Mutating a minibinder against a Psychrobacter thioesterase

The target is a thioesterase from Psychrobacter: MYPYLRYTRSIVHAVIANKKGQSLDLVQTSEVIVRCSLTDLDPMLEMNNGRVLTVYDIGRTDFIIRTGLGRLLLKKRWGMVVAGSTIQYRRRIRFLDKVTIKTHIAGIDKRWIYLEHSMWVKGQPCSSMLLRTGVTEGGKVIDTTRVLKGLGKEDWELPPTGYVAEWITSDADRPWPPQS

The starting minibinder is: FDLSDFVVLFAYKDKDKDGKEFEVFLLRPKEGSKYDPKYIYILVILEDGEVLVIYNGEVYNLN

This is the structural model for those sequences.
């Protein structure tokens, strides 16, 4: 079951933040805090690997709302798709941990906007995710220059570099259809 | 906006980063109402009495 209460709370907090002039510029990092609850745990009493993905959605929601991207998508009747991701799980997240979720754009190419998410407990990194997302019109991924223009960021360039560029290259060789 | 046309799915109280209290109601339109049933509506009552409705990516002030 998707955590609708936690998701609703994230939406409302982001809307209130916007109303108070606490919006985000697209180049900034969103930070939200959640508490690791009993329902987040696996049998080893640490945050379930799949739950980590759904908790990142909470951070992504704040970023999308407070940067104005979400409003742009709805005004243009554009959609958004997730085309792939890679995740590191490096430190356990345990019951009642205060988890800081950070979200920012790590790279933009012609088709894709790459989001980097991370989870932090007491200043220590626990998880990191790189997410490939695209904006769609009528089910087709559109050029990211149109998205940036809609946000008043037509002069901003953030080509993928470092590990983001390396992931793009290595991921391009994954077969489709899958071999097994 | 007519609250009598909605079913309350859940409600809760919360605080913003400044500690100001607000209430939230998650709403679904009742059968036969004029409201589009494909959306979920979020009603927020702020500490100062301001009322917001959120749906379809828009925020409406009802005051």
């Amino acid at each position: 079951m998707y955590p609708y209460l936690r998701y609703t709370r994230s939406i409302v907090h982001a809307v209130i933040a916007n109303k108070k002039g606490q919006s985000l510029d697209l180049v900034q990092t969103s930070e939200v805090i959640v508490r690791c609850s009993l329902t987040d745990l696996d049998p080893m009493l640490e945050m379930n690997n799949g739950r980590v993905l759904t908790v990142y959605d909470i951070g992504r929601t704040d970023f999308i709302i407070r940067t104005g991207l979400g409003r742009l998508l709805l005004k243009k009747r554009w959609g958004m798709v997730v085309a792939g991701s890679t995740i590191q799980y490096r430190r356990r997240i345990r019951f009642l941990d205060k988890v800081t979720i950070k979200t920012h754009i790590a790279g933009i190419d012609k088709r894709w906007i790459y989001l980097e998410h991370s989870m932090w407990v007491k200043g220590q990194p626990c998880s990191s995710m790189l997410l490939r997302t695209g904006v769609t019109e009528g089910g087709k991924v559109i050029d990211t220059t149109r998205v940036l223009k809609g946000l008043g960021k037509e002069d901003w360039e953030l080509p993928p570099t470092g590990y983001v560029a390396e992931w793009i290259t290595s991921d391009a060789d994954r077969p489709w259809p899958p071999q097994s | 906006f007519d609250l009598s046309d909605f079913v309350v799915l859940f409600a809760y109280k919360d605080k913003d980063k400044d500690g100001k209290e607000f209430e939230v109601f998650l709403l679904r339109p009742k059968e036969g109402s004029k409201y589009d049933p494909k959306y979920i509506y979020i009603l927020v009552i702020l500490e100062d009495g301001e009322v917001l409705v959120i749906y379809n990516g828009e925020v409406y002030n009802l005051n």

All structures and binding effects here are computed rather than measured, and could be mistaken.

1. Does the binder bind more tightly with tyrosine 12 changed to glutamate, lysine 17 to leucine and leucine 26 to glutamine? Its Tyr12, on the first strand, lies against target Leu5, Thr8 and Arg9, while the other two only graze the target. No, predicted binding is weaker, and the starting design remains the baseline. No reliable pose emerges, but placing a charged group beside the target's Leu5 may be costly.

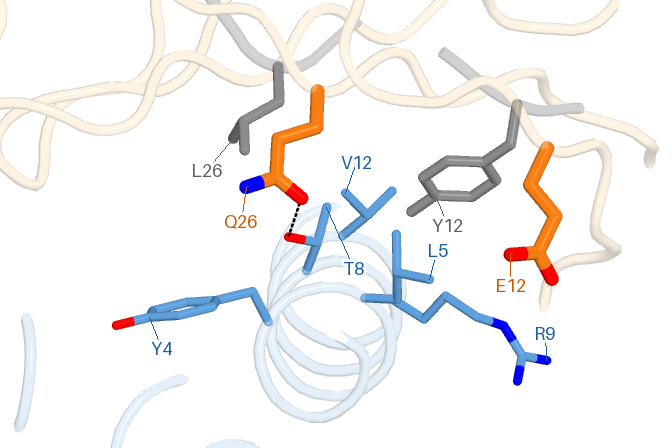
Tyrosine 12 to glutamate and leucine 26 to glutamine, with old side chains gray, new ones orange, and target residues including Leu5, Thr8 and Arg9 blue. Only one of the repeated predictions is pictured each time, with dashes for its possible hydrogen bonds; only those that persist from model to model count as bonds in the text.

2. Does it hurt or help to mutate lysine 17 to arginine, aspartate 18 to tryptophan and valine 53 to leucine? In a binder loop, Lys17 brushes target Glu31 and Asp18 forms a salt bridge with target Lys20; Val53 has no lasting contact. It helps predicted binding, and this candidate becomes the baseline. Trp18 rests against target Lys20 and Gln22, and its broad ring may make up for both the lost bridge and Arg17's closeness to the target's positive Arg66.

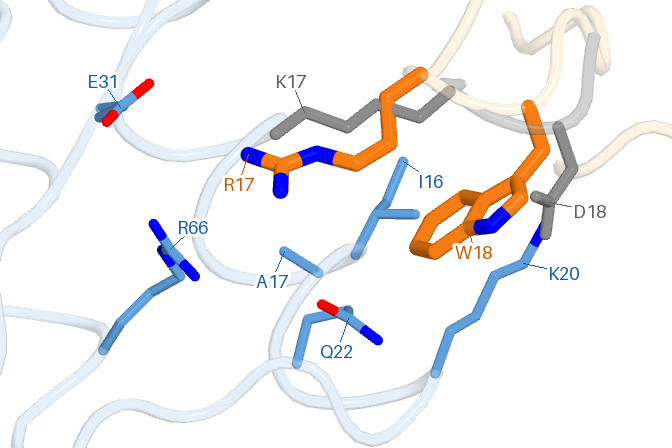
Aspartate 18 to tryptophan and lysine 17 to arginine, with target Lys20, Gln22, Glu31 and Arg66.

3. How does binding change with lysine 15 to aspartate, phenylalanine 22 to tryptophan and asparagine 56 to histidine? Phe22, on the second strand, covers target Val12, His13 and Ile16, while Lys15 and Asn56 make only glancing contact. Predicted binding erodes sharply, so the baseline stays. Trp22 keeps the same partners and His56 meets target Leu74, but binder Tyr12 and Ile42 lose target Thr8 and Ile11, respectively. The larger ring may shift how the sheet sits.

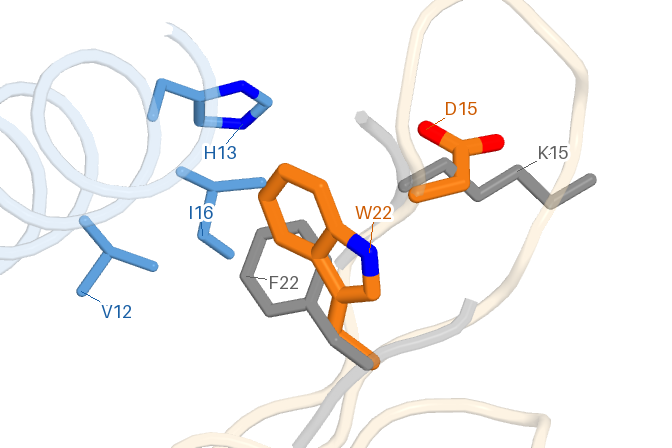
Phenylalanine 22 to tryptophan and lysine 15 to aspartate, with target Val12, His13 and Ile16.

4. True or false: leucine 26 to alanine, isoleucine 42 to valine and glutamate 58 to serine would favor binding? Leu26 skims target Thr8, Ile42 on the third strand touches Thr8 and Ile11, and Glu58 pairs with target Arg71. False; they are predicted to disfavor it and are dropped. Val42 reaches only Thr8, while Ala26 and Ser58 make no stable contact. The shorter side chains probably give up useful packing and charge pairing.

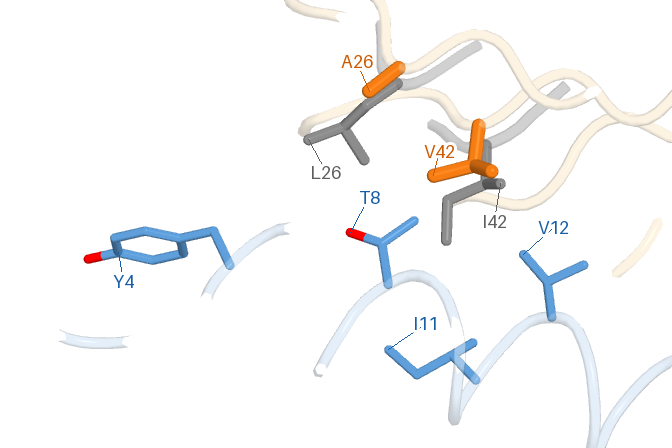
Isoleucine 42 to valine and leucine 26 to alanine, with target Thr8 and Ile11.

5. Put plainly, do arginine 17 to glutamine, leucine 52 to proline and isoleucine 54 to arginine help or harm? Arg17 sits near target Arg66, while Leu52 and Ile54, on the fourth strand, touch target Lys19 and Val15. They harm predicted binding badly and are discarded. The candidate has no dependable pose. Proline tends to disrupt strands, and arginine brings charge to a nonpolar contact, so either could be responsible.

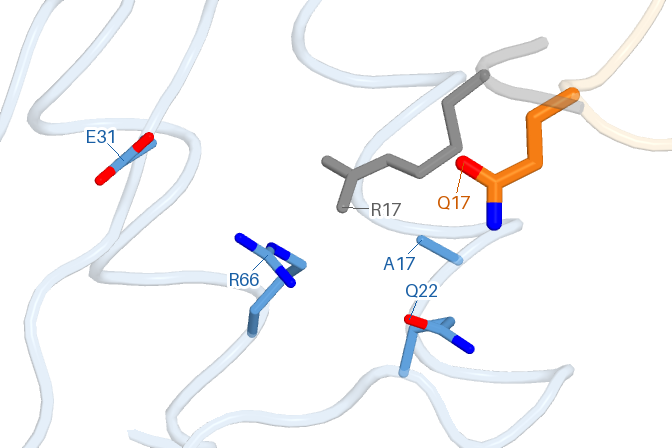
Arginine 17 to glutamine, with target Ala17, Gln22, Glu31 and Arg66.

6. Is a candidate with arginine 17 to tyrosine, phenylalanine 22 to isoleucine and glycine 57 to glutamine affinity-enhancing, affinity-reducing or neutral? Arg17 neighbors target Arg66, Phe22 spans target Val12, His13 and Ile16, and Gly57 grazes target Arg71 and Leu74. It is predicted to be affinity-reducing and is set aside. Tyr17 and Gln57 find new packing, but Ile22 keeps only Ile16, and binder Leu46 loses target Lys19. Gains in the loops may not repay losses along the sheet.

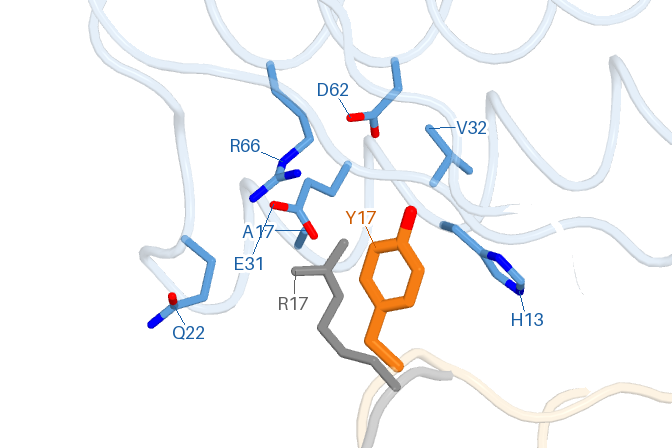
Arginine 17 to tyrosine, with target His13, Ala17 and Arg66.

7. Does the binder hold on more tightly with isoleucine 42 to valine and isoleucine 54 to leucine? Ile42 contacts target Thr8 and Ile11, and Ile54 contacts target Val15. No, modelled binding is weaker, and both isoleucines stay. Leu54 still meets Val15, but Val42 merely brushes target Val12, and binder Phe10 and Tyr12 lose Thr8. Both candidates containing Val42 fare worse, which casts suspicion on it, although neither tests it alone.

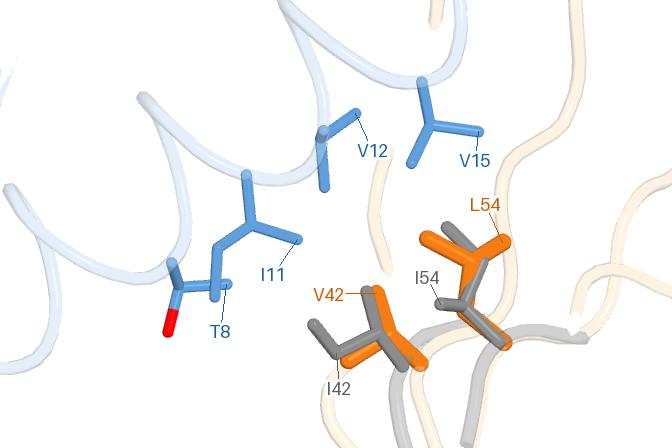
Isoleucine 42 to valine and isoleucine 54 to leucine, with target Thr8, Ile11, Val12 and Val15.

8. Do tyrosine 12 to phenylalanine and lysine 20 to aspartate hurt or help? Tyr12 lies on target Leu5, Thr8 and Arg9 and hydrogen-bonds to the Arg9 backbone; binder Lys20 just reaches the target's own Lys20. They help, by prediction, and both join the baseline. Phe12 keeps the packing without the hydrogen bond, and Asp20 forms a salt bridge with target Lys20. Turning a like-charge pairing into an attraction is a plausible reason, though the mutations are not separated.

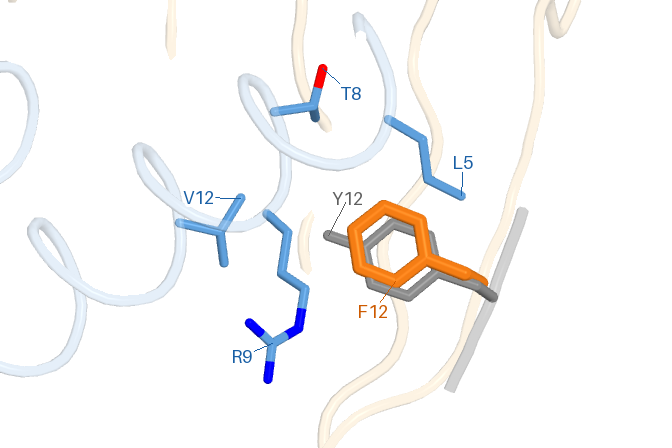
Tyrosine 12 to phenylalanine, with target Leu5, Thr8 and Arg9.

9. What happens to binding with arginine 17 to glutamine, glycine 57 to alanine and glutamate 58 to alanine? Arg17 is near target Arg66, Gly57 makes faint contact, and Glu58 on the fifth strand bridges to target Arg71 and Lys75. Computed binding erodes, leaving the baseline unchanged. Gln17 and Ala57 hardly engage, and Ala58 settles against target Leu74. A small nonpolar contact seems a poor exchange for the salt bridges.

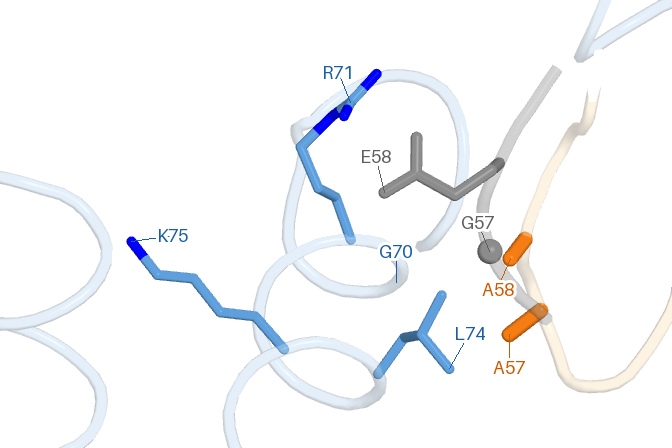
Glutamate 58 to alanine and glycine 57 to alanine, with target Arg71, Leu74 and Lys75.

10. True or false: tryptophan 18 to aspartate, glutamate 58 to aspartate and tyrosine 60 to lysine would favor binding? Trp18 covers target Ala17, Lys20 and Gln22, Glu58 pairs with target Arg71 and Lys75, and Tyr60 has no regular partner. False; predicted binding is about the same, and the baseline holds. Asp58 scarcely reaches Arg71, but Asp18 bridges to Lys20 and hydrogen-bonds to Gln22, while binder Arg17 pairs with target Asp62. These gains may cancel the losses.

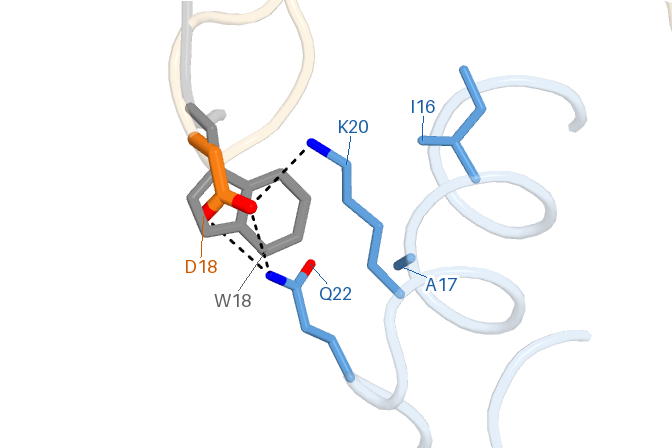
Tryptophan 18 to aspartate, with target Ala17, Lys20 and Gln22.

11. In plain terms, do aspartate 16 to tryptophan and asparagine 56 to leucine help or harm? Asp16, on the first strand, touches target Ile16 and pairs with target Lys20, while Asn56 skims target Leu74. They do great harm to predicted binding and are not kept. With no trustworthy pose the cause is uncertain, but tryptophan removes a complementary charge and may be too bulky here.

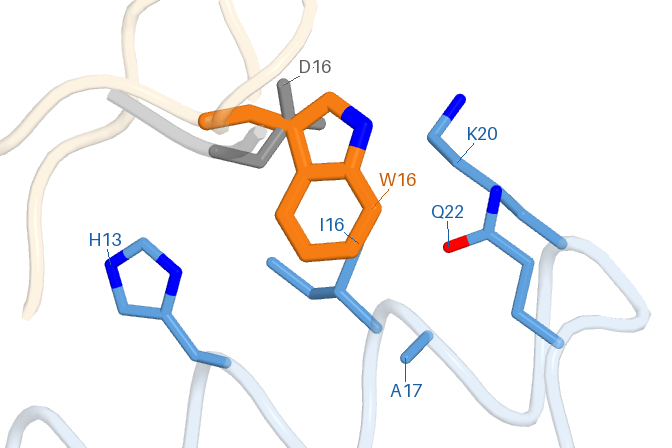
Aspartate 16 to tryptophan, with target His13, Ile16 and Lys20.

12. Would aspartate 20 to threonine with phenylalanine 22 to serine count as affinity-enhancing, affinity-reducing or neutral? Asp20 pairs with target Lys20, and Phe22 lies across target Val12, His13 and Ile16. The pair is predicted to be strongly affinity-reducing and is rejected. Thr20 touches Ile16 and Lys20, Ser22 hardly reaches the target, and binder Asp16 and Trp18 both let go of Lys20. Weakening that cluster while removing nonpolar cover probably explains the drop.

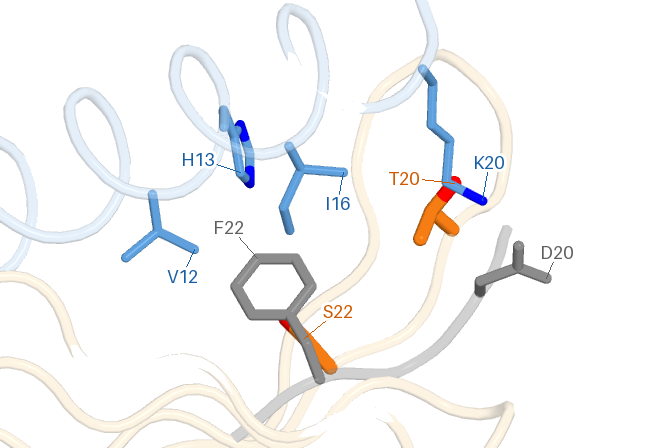
Phenylalanine 22 to serine and aspartate 20 to threonine, with target Val12, His13, Ile16 and Lys20.

13. Is binding tighter with phenylalanine 22 to valine, lysine 38 to glutamine and glutamate 58 to aspartate? Phe22 covers target Val12, His13 and Ile16, the loop residue Lys38 has no stable partner, and Glu58 bridges to target Arg71 and Lys75. Yes, it is predicted to be tighter, making this the new baseline. Val22 only grazes Ile16, but Gln38 hydrogen-bonds to target Arg77 and Asp58 keeps the bridges. Binder Arg17 pairs with target Asp62, and backbone hydrogen bonds link binder Lys15 and Asn56 to target His13 and Lys75. These polar gains may outweigh the lost ring.

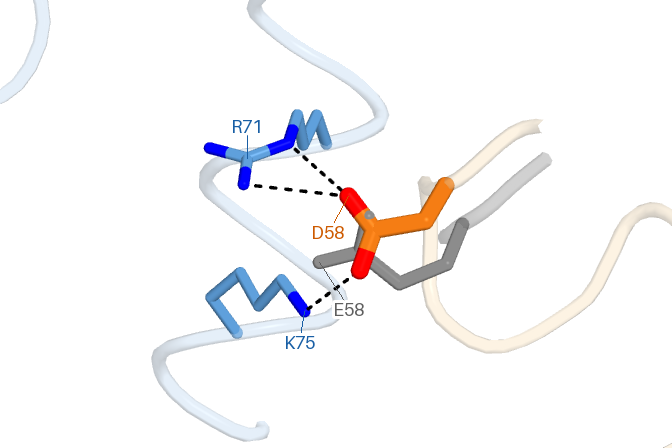
Glutamate 58 to aspartate, with target Arg71 and Lys75.

14. Does it hurt or help to change arginine 17 to aspartate, tryptophan 18 to aspartate and glutamine 38 to lysine? Arg17 contacts target His13 and Asp62, Trp18 covers target Ala17, Lys20 and Gln22, and Gln38 bonds to target Arg77. It hurts predicted binding severely, so the baseline stands. Asp18 pairs with Lys20, but Asp17 only brushes His13 and Lys38 loses Arg77. Since candidate 10 tolerates Asp18, the losses at positions 17 and 38 look the likelier causes.

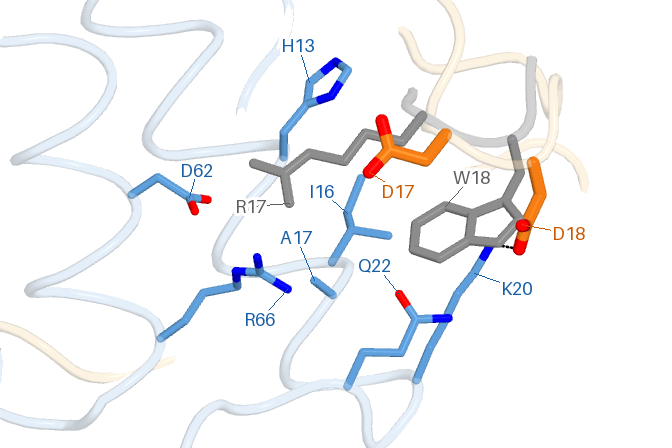
Arginine 17 to aspartate and tryptophan 18 to aspartate, with target His13, Lys20, Gln22 and Asp62.

15. How do glutamine 38 to histidine, tyrosine 39 to glutamate and leucine 52 to alanine change binding? Gln38 bonds to target Arg77, Tyr39 lightly touches it, and Leu52 leans on target Lys19. They greatly erode expected binding and are left behind. None of the new side chains holds a contact, and binder Asn56 loses its backbone bond to target Lys75. Loosening separate parts of the interface together may be why the cost is so high.

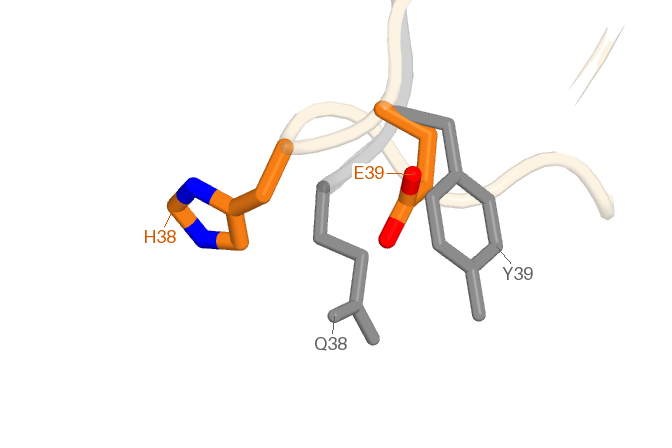
Glutamine 38 to histidine and tyrosine 39 to glutamate, with the old binder laid onto the new pose and no target residue near enough to draw.

16. True or false: leucine 46 to lysine, glycine 57 to tyrosine and aspartate 58 to glutamate would favor binding? Leu46, on the third strand, touches target Ile16 and Lys19; Gly57 makes a backbone bond to target Arg71, and Asp58 pairs with target Arg71 and Lys75. False; they strongly disfavor modelled binding and are dropped. Lys46 lands near target Lys20, where repulsion is likely. Tyr57 reaches target Ile65 and Gly70, but Glu58 keeps only Arg71, and the hydrogen bonds to target Lys75 and Arg77 disappear, perhaps because the ring displaces the loop.

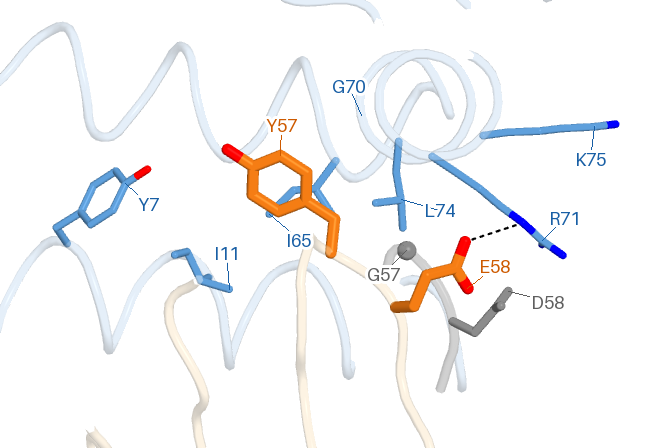
Glycine 57 to tyrosine and aspartate 58 to glutamate, with target Ile65, Gly70, Arg71 and Lys75.

17. Simply put, do phenylalanine 12 to alanine, valine 24 to tryptophan and valine 59 to threonine help or harm? Phe12 rests on target Leu5, Thr8 and Arg9, Val24 on target Val12, and Val59 on target Val15. Neither, really: predicted binding is about level, and the baseline is retained. Ala12 loses contact, but Trp24 on the neighboring strand covers Thr8, Arg9 and Val12, and Thr59 still meets Val15. One ring appears to stand in for the other.

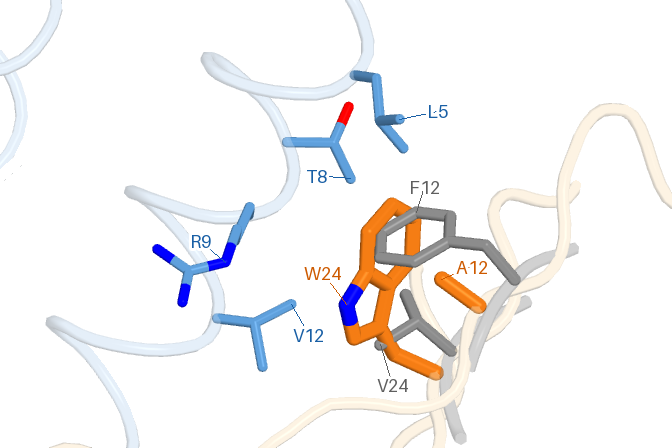
Valine 24 to tryptophan and phenylalanine 12 to alanine, with target Leu5, Thr8, Arg9 and Val12.

The best design overall is candidate 13, which is predicted to bind far better than the start: FDLSDFVVLFAFKDKDRWGDEVEVFLLRPKEGSKYDPQYIYILVILEDGEVLLIYNGDVYNLN

It carries Arg17, Trp18 and Leu53 from candidate 2, Phe12 and Asp20 from candidate 8, and its own Val22, Gln38 and Asp58.

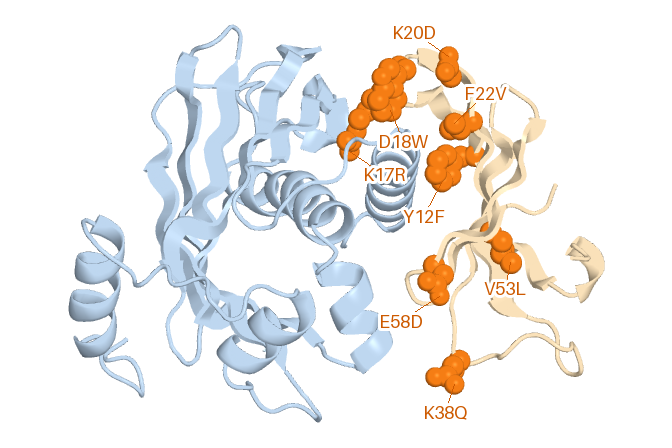
The whole final complex, with the target pale blue, the binder pale orange and the side chains that differ from the start as orange spheres.

So what does this target want? Because mutations always come in groups here, preferences at single positions are inferences. The predictions favor a nonpolar sheet face against the target's helical stretch from Tyr4 to Lys20. Binder Phe10 and Phe12 supply aromatic cover at one end, though a ring at 24 may substitute for Phe12. Val24, Val44, Leu46, Leu52, Ile54 and Val59 supply aliphatic packing along target Val12, Val15, Ile16 and Lys19.

Around that face, the predictions favor acids opposite the target's positive residues: binder Asp14 for Arg9, Asp16 and Asp20 for Lys20, Glu50 for Lys19, and an acid at 58 for Arg71 and Lys75. In the loops, they favor Arg17 reaching target Asp62, Gln38 bonding to target Arg77, glycine at 57, and tryptophan or possibly aspartate at 18.

They disfavor candidates with proline in the fourth strand, positive charge at 46 or 54, tryptophan at 16, or trimmed side chains at 42 and 52, although Ile42 is not a main contact in the final pose. Position 22 follows no simple size rule: valine appears in the best design, while tryptophan, isoleucine and serine appear in poorer ones. A mutation there is best judged by what happens across the whole predicted interface.